Target, a BPSL0067 family protein from Duganella (possibly one domain of it): MEYRYKGSLAALENAAPVGDGGSVALVCHYAGAPATAVWRPGPRVLDALRVWPGTAIATFAAPTAGYTPMQGQCAALFLAAGPPDAEGRPSYIVILEQAPQQRIQPRIVRRYTPQQVKGLRLADCDNAEAYYLIR

Starting nanobody: QVQLVEYGGGSVQAGGYLRLSCVASGSTSSIIENGWYRQAPGKERELVASISISGRINYADSVKGRFTISRDNAKNTVYLQMNSLKPEDTAVYYCAAFTYGGTPRDYWGQGTQVTVSS

Co-folded model of the target and the binder:
């Protein structure tokens, strides 16, 4: 089962944040996602056959882990995939996100190799490889 | 469509500084992120720094503490202040803009050469 906002995503762009303004509140409010304690990773966004616009996605520290609401982890609504690479995988993704005291807005999230993640000390929220559909 | 032009490249000695600028024109209101990339001879193009419309900034580890990305929205201009330059910073520097208006697209400048001599 996937959680998805089916209303106008364009109407959410530049809207005021909901709830506490955190990333989890966005997907719970608009996509109907349940409390984080029951979240489990579905397909990896970059490997899924299709991710519909408005699908609730989140980072998971490992593919078998539950969601941990801590710094560097986040949830968002999927907007689009970037152009495919030579292997047909999206080169990046575009998400719709919120943060406290910021309006809801799109953000590009790039793919990084494990070496790049270590070298750049990236949070999971900054790496498209860390995003999964919420189940 | 977005057009990007880089300025400010050149040659400096190690320990020096340069400031690059990237002027965007065209449909600039759809830009959701700007970035600076570089490509040295025989190497892959790599991210140097990026800045999103929300102000989220990322740097390559090799430039953290030495380079600063910034944006002036009124001038549609993105800057890269490059301090404490090293010979390994020698590359062609490209600015990039990533847009979203229902379909994501990326735009690239022609590049500007930065050469750091020891």
């Amino acid at each position: 089962m996937e959680y998805r906002y089916k209303g106008s995503l364009a109407a959410l762009e530049n809207a005021a944040p909901v709830g506490d303004g955190g990333s989890v509140a966005l997907v719970c409010h608009y996509a109907g996602a349940p409390a984080t304690a029951v979240w489990r990773p579905g397909p990896r966004v970059l490997d899924a056959l299709r991710v519909w616009p408005g699908t609730a996605i989140a980072t998971f520290a490992a593919p078998t882990a539950g969601y941990t609401p801590m710094q560097g982890q986040c949830a968002a609504l999927f907007l689009a995939a970037g152009p495919p690479d030579a292997e047909g995988r999206p080169s990046y993704i575009v998400i719709l996100e919120q943060a406290p005291q910021q309006r809801i807005q799109p953000r590009i999230v790039r793919r990084y190799t494990p070496q790049q993640v270590k070298g750049l000390r990236l949070a999971d929220c900054d790496n498209a490889e860390a995003y999964y559909l919420i189940r | 469509q977005v057009q990007l032009v880089e300025y400010g490249g050149g040659s400096v000695q190690a320990g020096g500084y340069l400031r690059l600028s990237c002027v965007a024109s065209g449909s600039t209101s759809s830009i959701i992120e700007n970035g600076w990339y570089r490509q040295a001879p025989g190497k892959e193009r790599e991210l140097v720094a990026s800045i999103s419309i929300s102000g989220r900034i990322n740097y390559a580890d090799s430039v953290k503490g030495r380079f600063t990305i910034s944006r002036d929205n009124a001038k549609n201009t993105v800057y890269l202040q490059m301090n404490s330059l090293k010979p390994e910073d020698t590359a062609v520097y490209y600015c990039a803009a990533f847009t979203y208006g229902g379909t994501p697209r990326d735009y690239w400048g022609q590049g500007t050469q930065v050469t750091v001599s020891s």

The site is a largely hydrophobic patch of strands on the target, including L79, A80, Y92, V94, P106 and I108, with charged R107, R110 and D126 alongside. The nanobody's CDR3 lies on the hydrophobic part, CDR2 reaches R107 and D126, and E33 in CDR1 and Y37 in the framework both engage R110. Numbering runs sequentially along each chain and follows no antibody scheme. All structures and outcomes here come from calculations on the interface, not from experiments.

The first variant, F98V in CDR3, has higher predicted affinity than the starting design. The phenylalanine lies against target I108 and R110, whereas valine keeps I108 and trades R110 for Y92. Elsewhere, binder L47 now meets R110, and binder D106 meets target P83. A compact hydrophobic side chain may let the two surfaces settle closer together. This variant becomes the baseline.

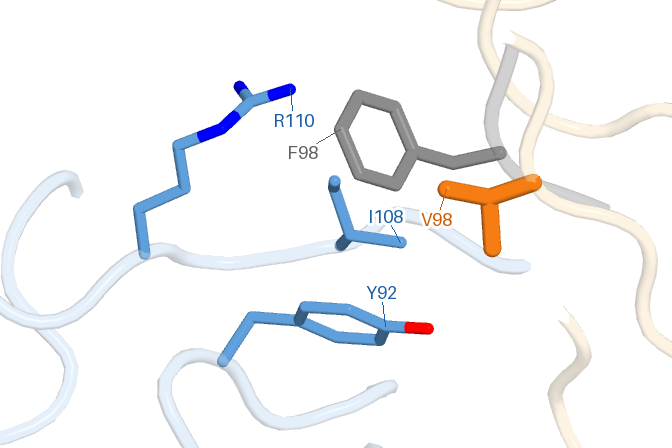
F98V with target Y92, I108 and R110; the old side chain is gray, the new one orange and the target's residues blue. Each close-up shows one of several predicted models, with close polar atoms joined by dashes; the discussion ignores those that don't recur across predictions.

S54N in CDR2 leaves predicted affinity essentially unchanged. Serine only grazes target Q102 and Q105, and asparagine is just as loosely placed near E97 and Q102. Exchanging small polar groups at the rim seems to matter little, and the baseline keeps serine.

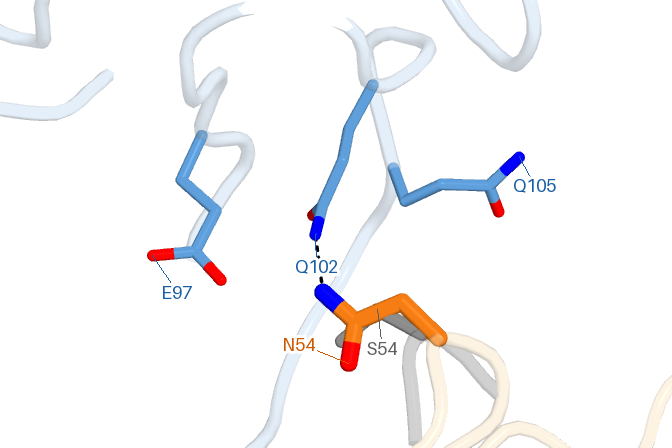
S54N with target E97, Q102 and Q105.

With V98T, predicted affinity is much lower. Threonine has nearly the shape of valine, but carries a hydroxyl in place of a methyl. It still touches target I108 but loses Y92, and the contacts of binder L47 with R110 and binder D106 with P83 disappear. The spot apparently needs nonpolar character as well as the right size, so valine stays.

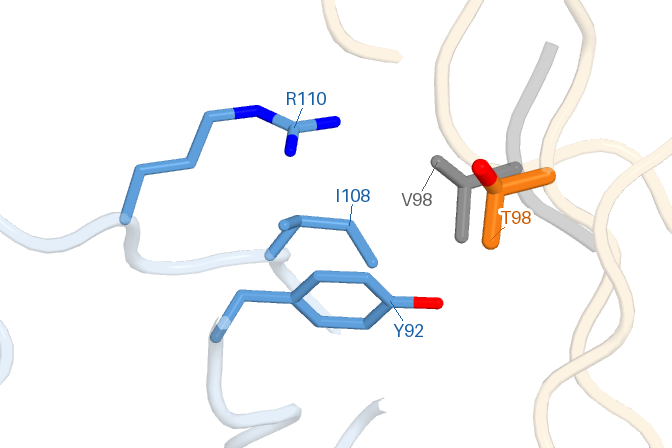
V98T with target Y92, I108 and R110.

Y100S, also in CDR3, gives far lower predicted affinity. The tyrosine spreads across target L79, V94 and P106, a surface that serine is too small and polar to cover. The variant cannot be placed on the target with confidence, so its contacts are unknown, but the ring looks like an anchor.

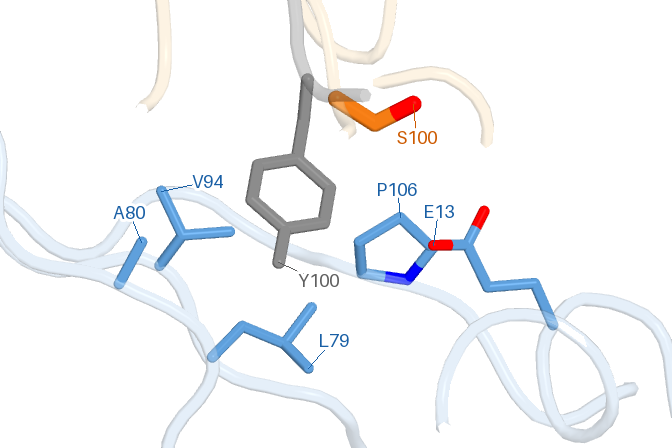
Y100S with target E13, L79, A80, V94 and P106.

Predicted affinity is much lower for G102S in CDR3. Neither residue touches the target consistently, so direct contacts do not explain the result. Farther away, binder L47 loses R110, and binder D106 loses target P83 and Y92. Glycine allows backbone angles that other residues resist, and the loop may depend on that freedom.

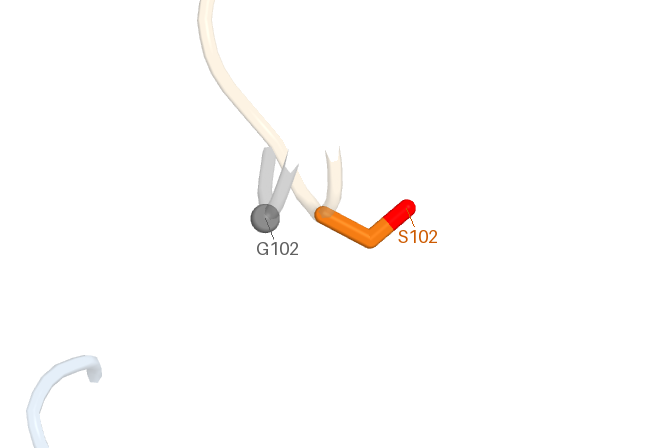
G102S, with no target residue near enough to be drawn.

The CDR2 swap R56W comes out far lower in predicted affinity. The arginine forms a salt bridge with target D126 and lies against R107 despite their shared charge. Tryptophan is rigid and uncharged, and cannot supply that bridge. The modelled complex is too uncertain to show what it does instead.

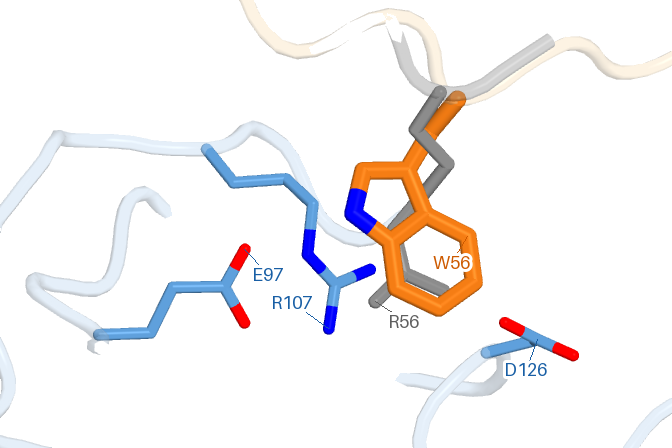
R56W with target E97, R107 and D126.

Nearby in CDR2, N58Q yields higher predicted affinity. Asparagine has no consistent partner, while glutamine, one methylene longer, just brushes target Y112, L122 and D126. The extra reach is a plausible cause, although such light contacts explain the gain only partly. Q58 joins V98 in the baseline.

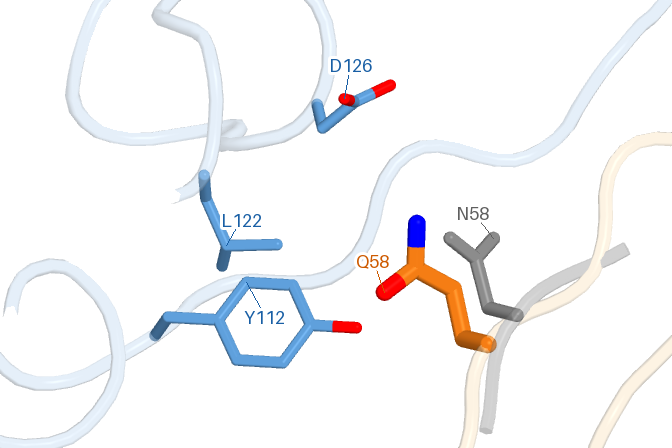
N58Q with target Y112, L122 and D126.

For E33D in CDR1, predicted affinity is higher. Both acids rest on target I108 and form a salt bridge with R110, so the visible differences lie elsewhere: binder S52 now touches target R107, and binder Q58 gains a hydrogen bond to D126. The shorter acid may draw CDR2 closer while preserving the charge pair. D33 is carried into the baseline.

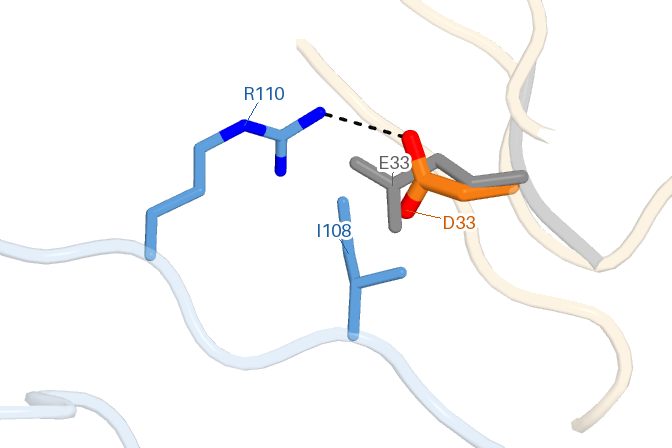
E33D with target I108 and R110.

S50R in CDR2 leads to much lower predicted affinity. The serine hydrogen-bonds to target R110. Arginine instead contacts I108 and bonds to its backbone, but puts a positive charge beside R110. Binder D33 loses its salt bridge, L47 loses R110, and Q58 switches its hydrogen bond from target D126 to Y112. A new backbone bond from binder S54 to target Q105 does not compensate. Bulk and repulsion probably both disturb the arrangement around R110.

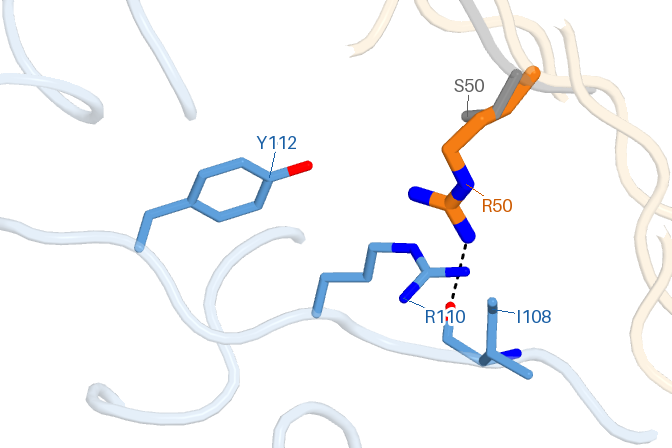
S50R with target I108, R110 and Y112.

Predicted affinity is lower with R56Q. Glutamine still lies against target R107, removes the like-charge pairing and makes hydrogen bonds to E97 and R107, but it gives up the salt bridge to D126. Together with the tryptophan result, this suggests that the bridge is worth more than the neighboring positive charge costs. Arginine stays.

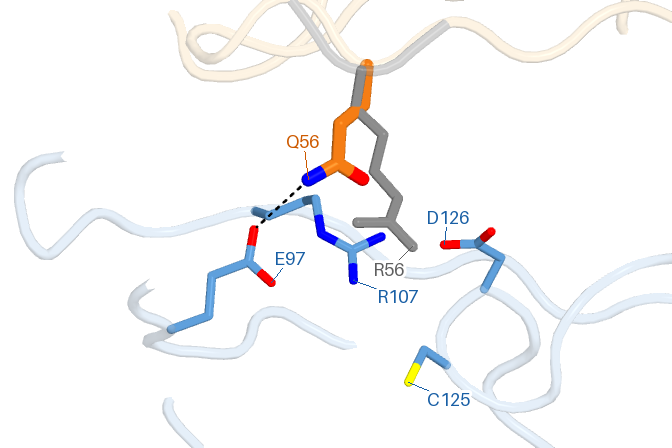
R56Q with target E97, R107, C125 and D126.

The S54I variant has lower predicted affinity than the baseline. Isoleucine makes firmer contact with target Q102 than serine does, but binder S52 comes away from R107. Since asparagine is tolerated here, a branched hydrophobic group may simply be a poor match for this polar rim.

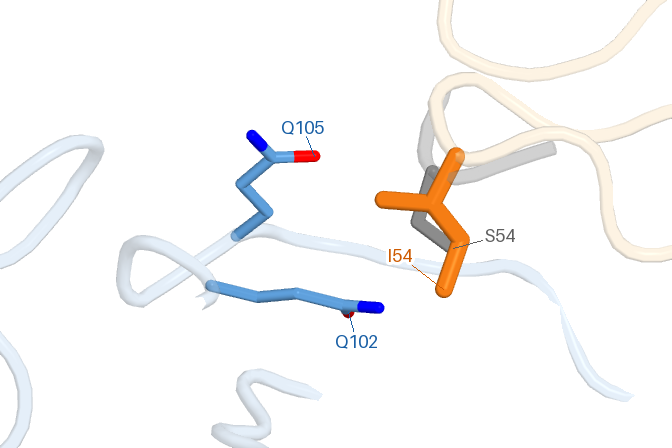
S54I with target Q102 and Q105.

S50Q ends up far lower in predicted affinity. Glutamine retains the hydrogen bond to target R110 and also packs against that side chain, so the contacts alone do not account for the loss. Because this neutral residue fares badly as arginine does, limited room is the likelier common cause.

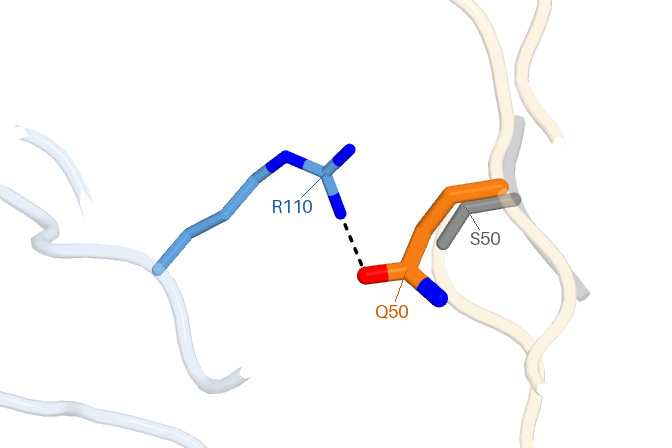
S50Q with target R110.

At P104 in CDR3, the swap P104I makes predicted affinity much lower. Isoleucine keeps the proline's contacts with target A80, Y92 and V94 and adds A81. However, binder Y100 loses V94, which binder I32 now touches, and S52 loses R107. Proline probably holds the loop in a shape that seats Y100, something extra hydrophobic surface cannot replace.

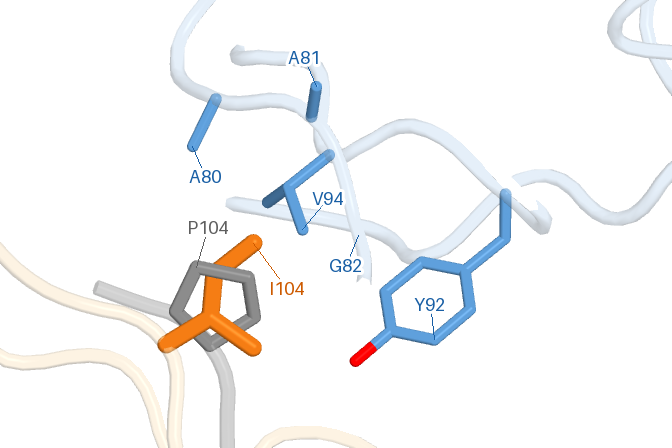
P104I with target A80, A81, G82, Y92 and V94.

Y100K brings far lower predicted affinity. Lysine keeps target P106 and forms a salt bridge with E13, but abandons L79 and V94. Binder I32 picks up V94, while S52 loses R107 and Q58 loses its bond to D126. As with serine, the likely problem is the missing ring over the hydrophobic patch, and a new charge pair does not make up for it.

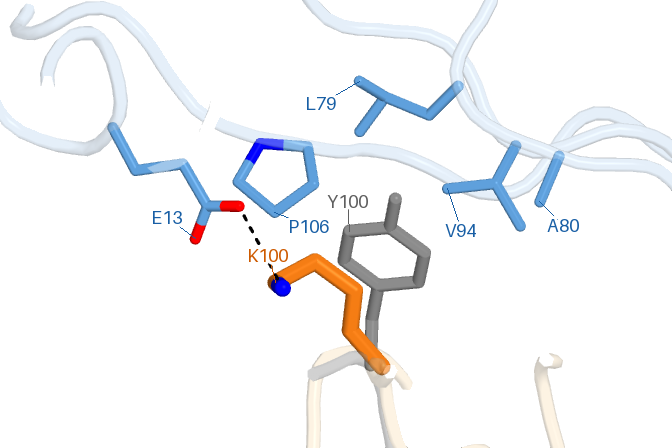
Y100K with target E13, L79, A80, V94 and P106.

With V98W, predicted affinity is much lower. Tryptophan touches target Y92 and I108, as valine does, and reaches R110 too. Binder L47 and S50 then lose R110, and S52 loses R107. In the framework, D61 gains a salt bridge to target R121, with binder K64 close to that same positive charge. The large ring seems to shift the nanobody, consistent with valine also outperforming phenylalanine.

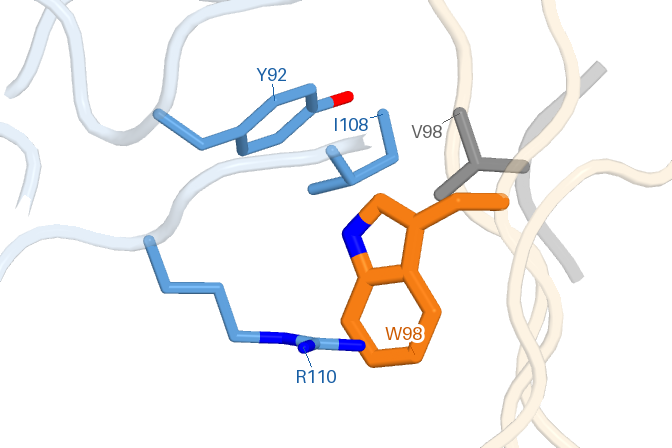
V98W with target Y92, I108 and R110.

The best design combines F98V, N58Q and E33D. Its predicted affinity is much higher than that of the starting nanobody, and its interface is modelled with confidence.

Final nanobody: QVQLVEYGGGSVQAGGYLRLSCVASGSTSSIIDNGWYRQAPGKERELVASISISGRIQYADSVKGRFTISRDNAKNTVYLQMNSLKPEDTAVYYCAAVTYGGTPRDYWGQGTQVTVSS

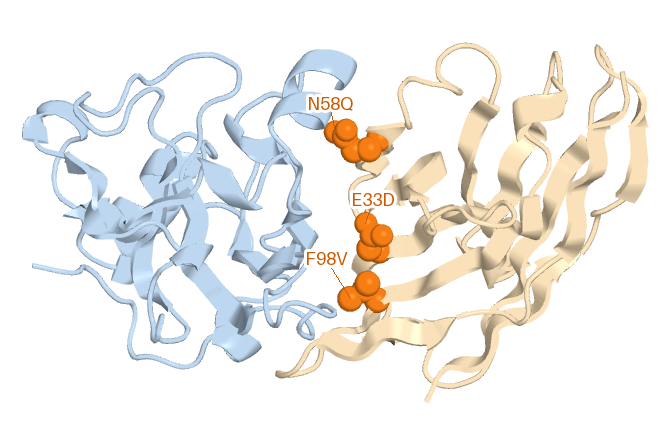
The whole final complex, with the target in pale blue, the binder in pale orange and the side chains that differ from the start as orange spheres.

Against this target, the predictions favor a closely fitted hydrophobic CDR3. That means compact, nonpolar valine at binder position 98 against target Y92 and I108, tyrosine at 100 over L79, V94 and P106, and proline at 104 against A80, Y92 and V94, with glycine kept at 102. Around target R110 they favor a short acid at binder 33 and a small hydrogen-bonding serine at 50, supported by Y37 and L47. Target D126 is best met by arginine at binder 56 and glutamine at 58, while 54 accepts either serine or asparagine.

The predictions argue against long side chains at binder 50, aromatic bulk or a hydroxyl at 98, a hydrophobic branch at 54, and giving up the charge at 56, the ring at 100 or the backbone character of 102 and 104. An added contact is a poor guide by itself, since several swaps gain one while loosening the rest of the modelled interface.